Scientist: The target is a plasmid stabilization system protein from Bacteroidota, possibly one domain of it. Position numbers simply count along each chain.
Target sequence: MKSFTVAFSPFALDDIEQAVDYYNQLQPGMGKRFSQQVYLSFTAIKRNPFFATVRYDNIRCAQVKKFPYLVHYHIDESQGIVTIIAVYSTHRSPFR
Starting nanobody, our first parent sequence: EVQLVESGGGLVQAGGSLRLSCVASGIIRLSHYMAWYRQPPGNERDWVATIHFDRTKYADSVKGRFTVSRDNAKNTLYLQMNSLEPEDTATYYCWDLKHSIWGQGTLVTVSS

Folding the sequences together gives this model.
Amino acid sequence: MKSFTVAFSPFALDDIEQAVDYYNQLQPGMGKRFSQQVYLSFTAIKRNPFFATVRYDNIRCAQVKKFPYLVHYHIDESQGIVTIIAVYSTHRSPFR
Amino acid sequence: EVQLVESGGGLVQAGGSLRLSCVASGIIRLSHYMAWYRQPPGNERDWVATIHFDRTKYADSVKGRFTVSRDNAKNTLYLQMNSLEPEDTATYYCWDLKHSIWGQGTLVTVSS
């Protein structure tokens, strides 16, 4: 069974950096806690990308635990690739 | 069923402009996540630009010269290319994330 490779859209890393900066302004060290939860979300997605349902445009959303953010991702099953599209707060996402 | 068709390519002198179009035909609507790629002769396909809802990003080599836009009423994605250089010579492809499909490509040739 083929494992999935994780790829990143040109938006995804900027999304993470902006959120990390935001949380560090609230409290030193909070950005690191946020990024650790984001990384855990990527690991969970890689392990079983089908656990979340499709939300829009064949894009699925996984919650970043302890934070009001969603990881938006797309599965290309034929190529075995999961692409991280965006990391949005729930207030920026087109879905709440 | 599902078809993307690029158009607007051609031969143009360096410094000139072209506008490429990508139209979805059949029963599909263009997704919120679309991209332009290009393949120079004898080379690999390179990323050019991506649009996701209202957000856009560009490869460094085209930043400031190319603009991606979308007209939802016409179900059309555009790539406005200004200040064209010979290095922009390539076959240009649009890509629709939702449907995981490429267009057929349109050739742009920029002469010195």
The structures and the binding outcomes here are all computed, none measured. First trial: Y to K at position 33 together with R to K at position 55. How well is this binder predicted to bind afterwards?

Colleague: Much less well than before, by the prediction, so the parent sequence stays. In the parent, Y33 in CDR1 rests against the target's S9, F11 and I85. R55 in CDR2 lies on F11 and Y88, forms a salt bridge with D15 and a hydrogen bond with Y88, and sits near the like-charged R92. The double mutant has no reliable modelled pose, so its new contacts can't be read. Lysine keeps the charge at 55 but brings a charge to a mostly greasy spot at 33, which probably hurts. The two effects can't be separated.

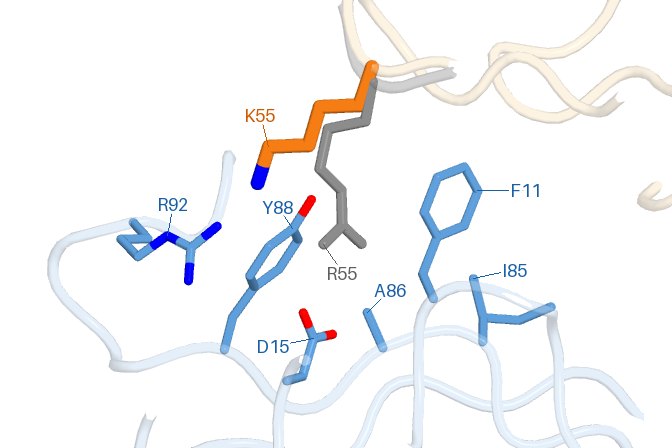
Close-up of R to K at position 55, laid onto the earlier design's pose, with the old side chain gray, the new one orange and the target's F11, D15, I85, A86, Y88 and R92 blue. Throughout, dashed lines are the polar contacts of just the one model drawn; some don't hold up in repeat predictions, and the text doesn't count them.

Scientist: Next trial: R to Y at position 55 and S to G at position 100. Is this pair a predicted gain in affinity?

Colleague: No, it is a large predicted loss, and the parent sequence is kept. S100 in CDR3 only grazes the target's H74, so little contact is at stake there. Tyrosine at 55 has size and a ring but no positive charge for D15, a likely weakness. Still, the model gives no dependable pose, and the mutations came together.

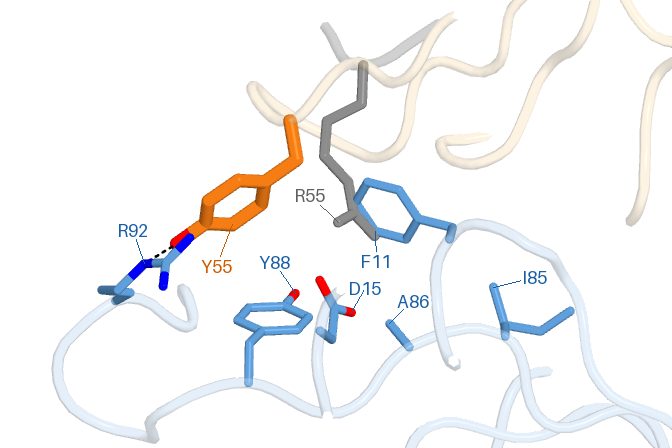
Close-up of R to Y at position 55, with the target's F11, D15, I85, A86, Y88 and R92.

Scientist: Now H to D at position 52 with R to F at position 55. Does that compromise predicted binding?

Colleague: Yes, severely, so we stay with the parent sequence. H52 in CDR2 touches the target's F11, I85 and Y88 and hydrogen-bonds to Y56. Aspartate puts a negative charge among those largely greasy and aromatic neighbours, while phenylalanine at 55 can't pair with D15. Either could plausibly do harm, and the uncertain pose doesn't tell us which does.

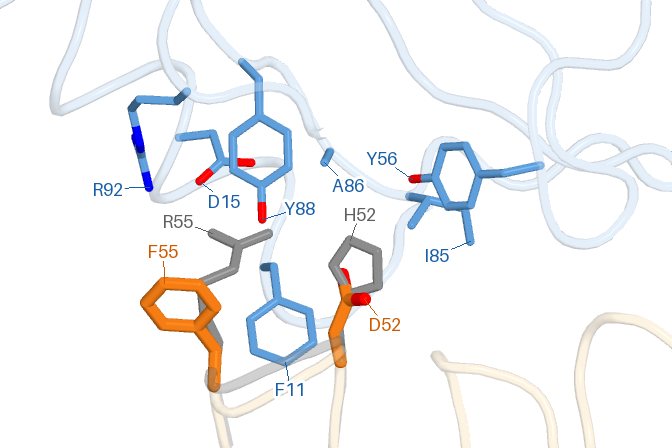
Close-up of H to D at position 52 and R to F at position 55, laid onto the earlier design's pose, with the target's F11, D15, Y56, I85, A86, Y88 and R92.

Scientist: A single mutation this time: T to G at position 50. Would this variant be predicted to bind better or worse than the parent sequence?

Colleague: Neither; the two are predicted to be about the same, and the parent sequence stays. T50, in CDR2, sits against the target's P10 and F11. Glycine keeps only a slight touch on F11. Elsewhere Y33 comes away from S9, and K57 loses its salt bridge with D14. The contacts don't explain why so much can go without a predicted cost, but T50's side chain seems dispensable.

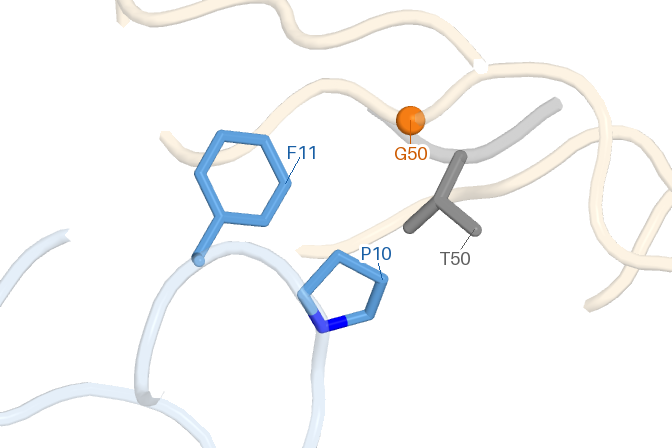
Close-up of T to G at position 50, with the target's P10 and F11.

Scientist: Position 55 by itself now, R to S. Does predicted binding go down?

Colleague: Yes, a long way, and the parent sequence is unchanged. This trial changes nothing else, so the predicted loss belongs to position 55. Serine is small and uncharged, so it can't replace arginine's salt bridge with the target's D15, nor much of its bulk over F11 and Y88. That is the likely reason, though the variant's own pose is too uncertain to show its contacts.

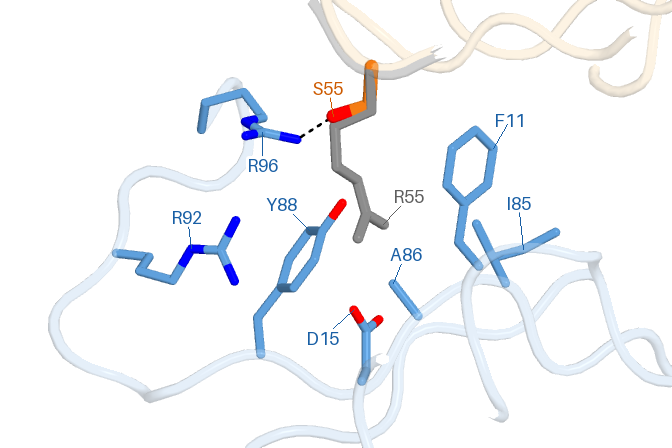
Close-up of R to S at position 55, with the target's F11, D15, I85, A86, Y88, R92 and R96.

Scientist: If Y to I at position 33 and I to V at position 51 were adopted together, would they be worth keeping for predicted binding?

Colleague: No, predicted binding falls sharply, and the parent sequence remains. I51, in CDR2, has only a faint contact with the target's F11, and valine is a close relative. The larger change is at 33, where isoleucine stays greasy but lacks the aromatic ring that lies against S9, F11 and I85. That suggests grease alone isn't enough, but the pair isn't split and no clear pose emerges.

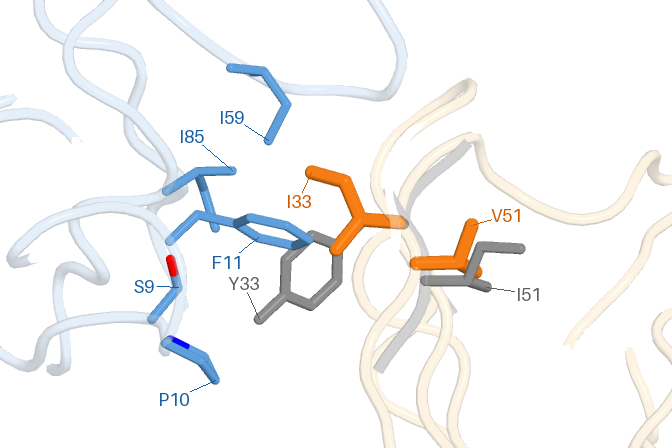
Close-up of Y to I at position 33 and I to V at position 51, with the target's S9, P10, F11, I59 and I85.

Scientist: Back to position 55, with R to Q. How well should this one bind?

Colleague: Far less well than the parent sequence, which we keep, according to the prediction. Glutamine is polar and fairly long, yet uncharged. It might still hydrogen-bond, but it can't form a salt bridge with the target's D15. The charge is therefore probably a large part of what R55 offers, though the model doesn't settle on a pose for the variant.

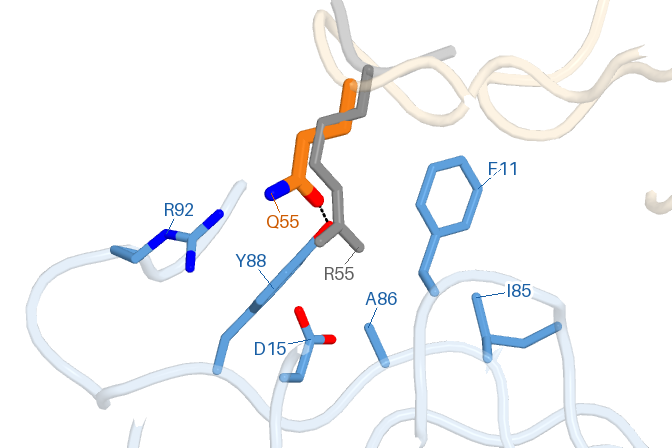
Close-up of R to Q at position 55, with the target's F11, D15, I85, A86, Y88 and R92.

Scientist: Y to N at position 33, alone. Is it a predicted gain-of-affinity substitution?

Colleague: No, it brings a large predicted drop, so the parent sequence holds. Y33 lays its ring on the target's F11 and I85, with S9 alongside. Asparagine is smaller, polar and has no ring, so it is likely a poor partner for that greasy pair. Again, the variant's pose is not trustworthy enough to read.

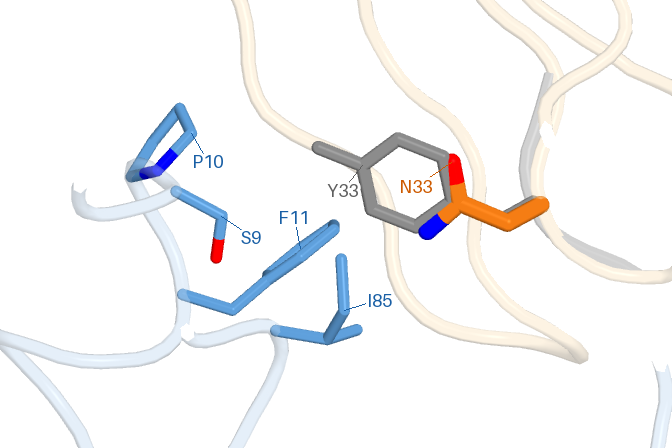
Close-up of Y to N at position 33, with the target's S9, P10, F11 and I85.

Scientist: Next, S to F at position 31 plus R to N at position 55. Tell me if that compromises predicted binding.

Colleague: It does, heavily, and the parent sequence carries on. S31, in CDR1, rests against the target's D57, and phenylalanine offers that acidic residue nothing polar. Asparagine at 55 is short and uncharged, so the salt bridge with D15 can't form. The modelled pose is unclear and the mutations are joined, so neither takes the blame alone.

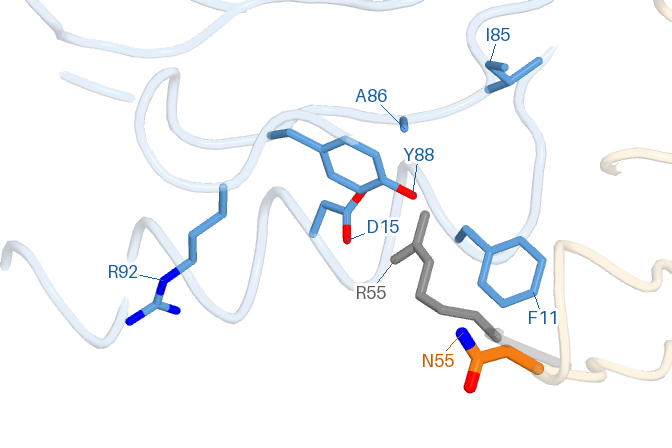
Close-up of R to N at position 55, with the target's F11, D15, I85, A86, Y88 and R92.

Scientist: Over to CDR3: K to H at position 98. Better or worse than the parent sequence, by prediction?

Colleague: Worse, so the parent sequence stays. K98 lies beside the target's D57, and its backbone hydrogen-bonds to N58. A side-chain swap needn't remove a backbone bond, and histidine's pose is poorly defined, so the contacts don't say why the prediction drops.

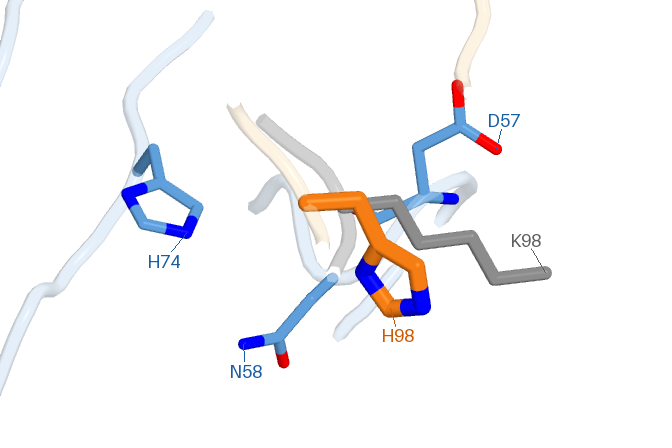
Close-up of K to H at position 98, with the target's D57, N58 and H74.

Scientist: Y to M at position 33. Does predicted binding go down after this one?

Colleague: Yes, it goes down, and the parent sequence is retained. Methionine is greasy and a fair size, but flexible and not aromatic. As no firm pose supports the variant, this is only an inference: the surface formed by the target's S9, F11 and I85 seems to favor a flat ring.

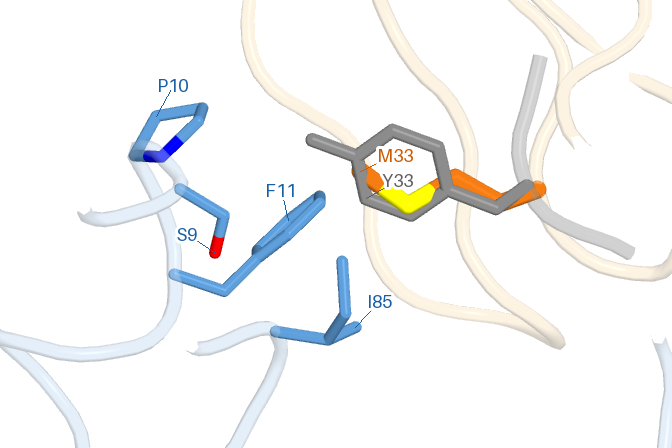
Close-up of Y to M at position 33, with the target's S9, P10, F11 and I85.

Scientist: And Y to D at position 33: worth keeping for predicted binding?

Colleague: No, predicted binding declines, and the parent sequence is still the one to build on. Aspartate swaps the ring for a small negative charge facing the target's F11 and I85, which can't reward it. That is probably the trouble, though here too the model finds no settled pose.

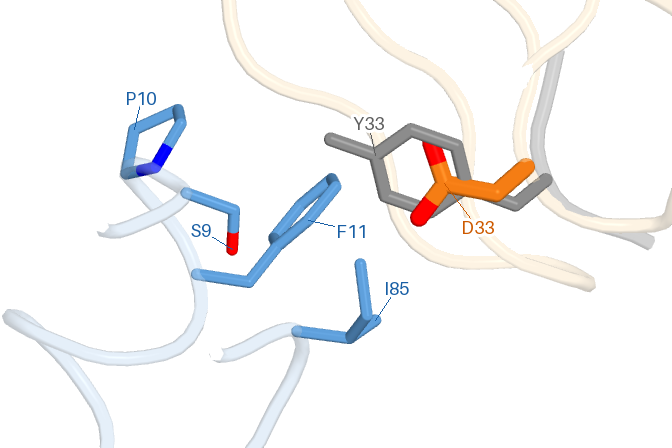
Close-up of Y to D at position 33, with the target's S9, P10, F11 and I85.

Scientist: Now Y to F at position 33 combined with H to F at position 52. How well is this binder predicted to bind?

Colleague: Better than before, so this double mutant becomes the parent sequence. F33 keeps all of Y33's contacts, with the target's S9, F11 and I85. F52 still covers F11, I85 and Y88, and now lies against Y56 instead of hydrogen-bonding to it. R55 loses its packing against Y88 but keeps its hydrogen bond there. More aromatic surface on a greasy, aromatic patch is a likely reason, but the trial doesn't divide the gain between the two.

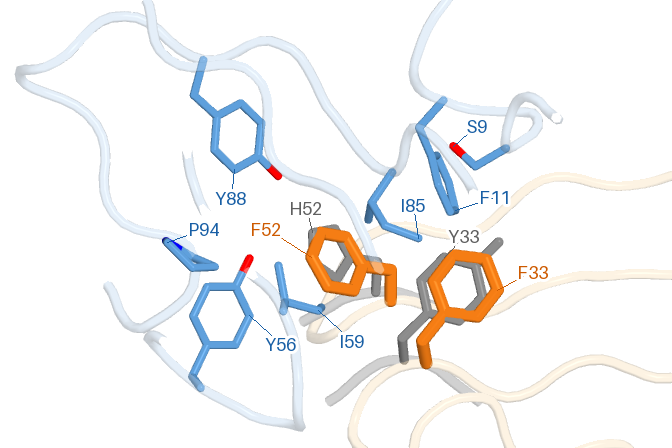
Close-up of Y to F at position 33 and H to F at position 52, with the target's S9, F11, Y56, I59, I85, Y88 and P94.

Scientist: On that new parent, F to L at position 52 and K to T at position 98. A predicted gain in affinity?

Colleague: No, a predicted loss, and the parent sequence stays. L52 still meets the target's F11 and I85 but leaves Y56 and Y88, as a smaller side chain without a ring might. T98's side chain hydrogen-bonds to D57's backbone, while its own backbone bonds to H74 rather than N58. R55 gains a hydrogen bond to F11's backbone, but F33 leaves F11, and L97 in CDR3 loses I59 and its backbone bond to H74. Which mutation matters more is open.

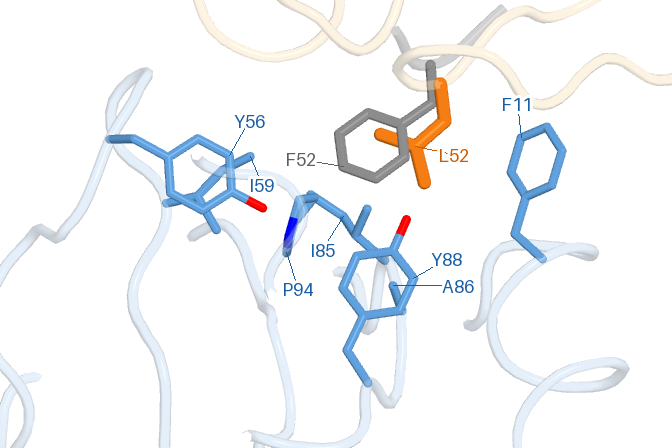
Close-up of F to L at position 52, with the target's F11, Y56, I59, I85, A86, Y88 and P94.

Scientist: L to S at position 30. Does it compromise predicted binding?

Colleague: It doesn't; it is predicted to strengthen it, and S30 joins the parent sequence. L30, in CDR1, has no steady contact with the target, and S30 only brushes D57. So small a change in contact doesn't explain the improvement.

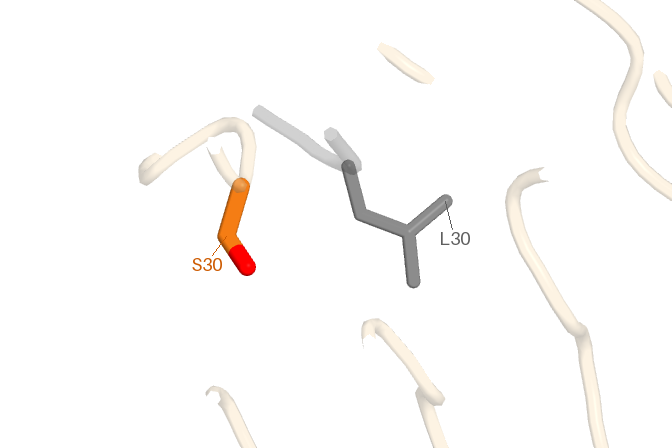
Close-up of L to S at position 30, where no target residue is close enough to be drawn.

Scientist: K to G at position 98, on the updated parent. Better or worse, by prediction?

Colleague: Better, so G98 is carried forward in the parent sequence. The lysine side chain leaves the target's D57, but the backbone at 98 keeps its hydrogen bond to N58 and gains one to H74. S31 also settles against D57. The backbone, rather than the lysine side chain, seems to do the useful work here.

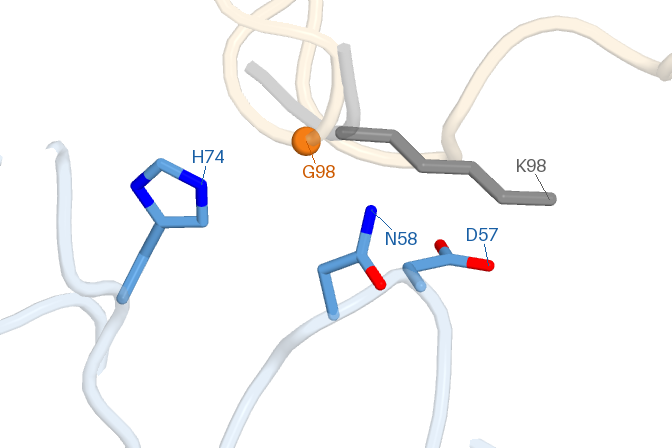
Close-up of K to G at position 98, with the target's D57, N58 and H74.

Scientist: H to N at position 32 with F to G at position 53. Does predicted binding go down?

Colleague: Yes, it goes down, and the parent sequence stays. H32, in CDR1, hydrogen-bonds to the target's D57 through both backbone and side chain. N32 keeps both bonds but now leans on F95 instead of D57. F53, in CDR2, covers Y56 and P94, and glycine has no side chain to do so. S31 also drifts from D57. The lost ring is a plausible cause, but the pair leaves it unproven.

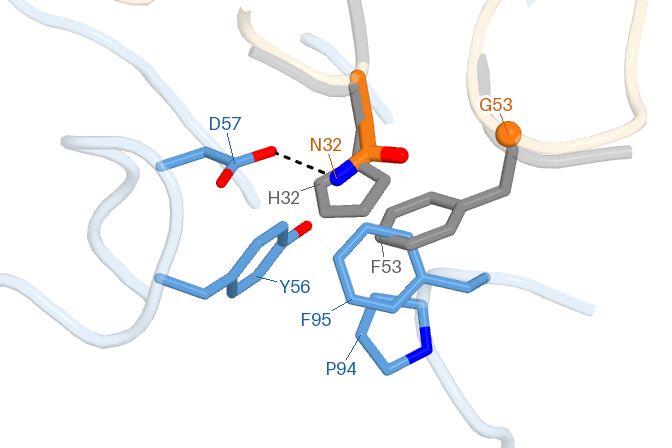
Close-up of H to N at position 32 and F to G at position 53, with the target's Y56, D57, P94 and F95.

Scientist: F to G at position 52 and F to I at position 53. Worth keeping for predicted binding?

Colleague: No, predicted binding declines, and the parent sequence is unchanged. G52 retains only a light touch on the target's F11, giving up Y56, I85 and Y88. I53 holds on to P94 but loses Y56. F33 picks up I59 and lets go of S9. Losing aromatic surface probably costs more than that gain returns, though the two positions aren't separated.

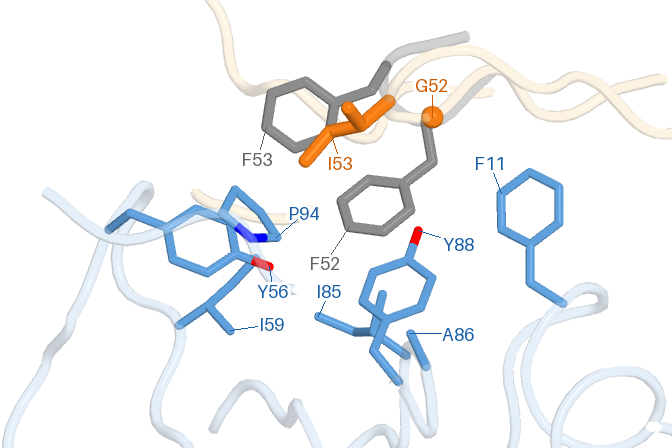
Close-up of F to G at position 52 and F to I at position 53, with the target's F11, Y56, I59, I85, A86, Y88 and P94.

Scientist: R to M at position 55, in the current parent. How well should it bind?

Colleague: Far less well, by the prediction, so the parent sequence stands. M55 still covers the target's F11, but the salt bridge with D15 and the hydrogen bond to Y88 are gone. The whole pose shifts, and S31 leaves D57. Methionine has length and grease but no charge, so contact with F11 alone probably can't make up for arginine.

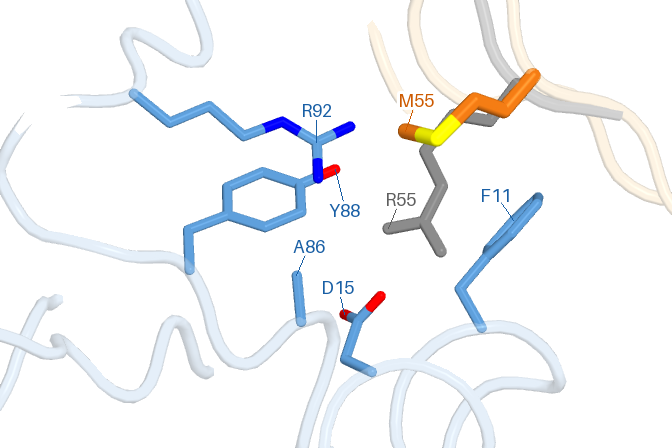
Close-up of R to M at position 55, with the target's F11, D15, A86, Y88 and R92.

Scientist: So which sequence is the overall best?

Colleague: The parent sequence we end on, with F33, F52, S30 and G98. It is predicted to bind far better than the starting nanobody, and its modelled interface carries moderate confidence.
Best sequence: EVQLVESGGGLVQAGGSLRLSCVASGIIRSSHFMAWYRQPPGNERDWVATIFFDRTKYADSVKGRFTVSRDNAKNTLYLQMNSLEPEDTATYYCWDLGHSIWGQGTLVTVSS

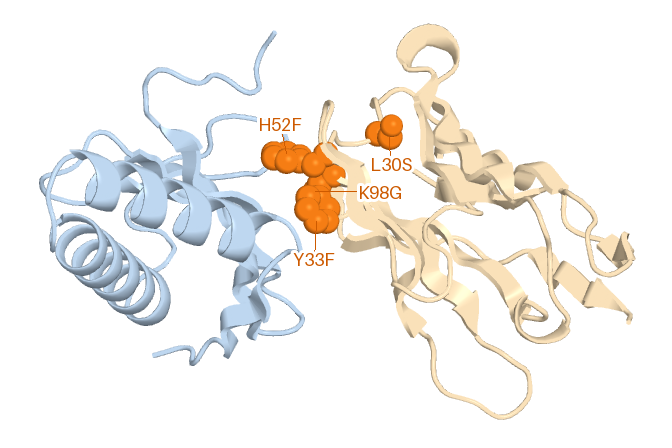
The whole final complex, with the target pale blue, the binder pale orange and the side chains that differ from the start shown as orange spheres.

Scientist: What, then, does this target want from a binder?

Colleague: The predictions favor arginine at 55 most clearly. Every replacement there falls far behind, including serine, glutamine and methionine on their own. Lysine was tried only alongside a change at 33, so its own merit is unknown. The target's D15 seems to want a positive charge, with enough side chain to cover F11 too.

At 33 they favor an aromatic ring against S9, F11 and I85. Asparagine, methionine and aspartate each lose alone, while phenylalanine does well in company with F52. At 52 and 53, phenylalanine suits the patch around F11, Y56, I85, Y88 and P94. Glycine, smaller greasy residues and, at 52, aspartate look best avoided, though that evidence comes only from paired mutations.

At 98, glycine is favored over lysine, leaving the backbone to bond with N58 and H74. Histidine there is predicted to be worse, and threonine's own effect is unclear. Serine beats leucine at 30 for reasons the contacts don't show, and position 50 tolerates glycine. W47 against P10 and L97 against H74, T83 and I85 were never varied, so keeping them is simply the cautious choice.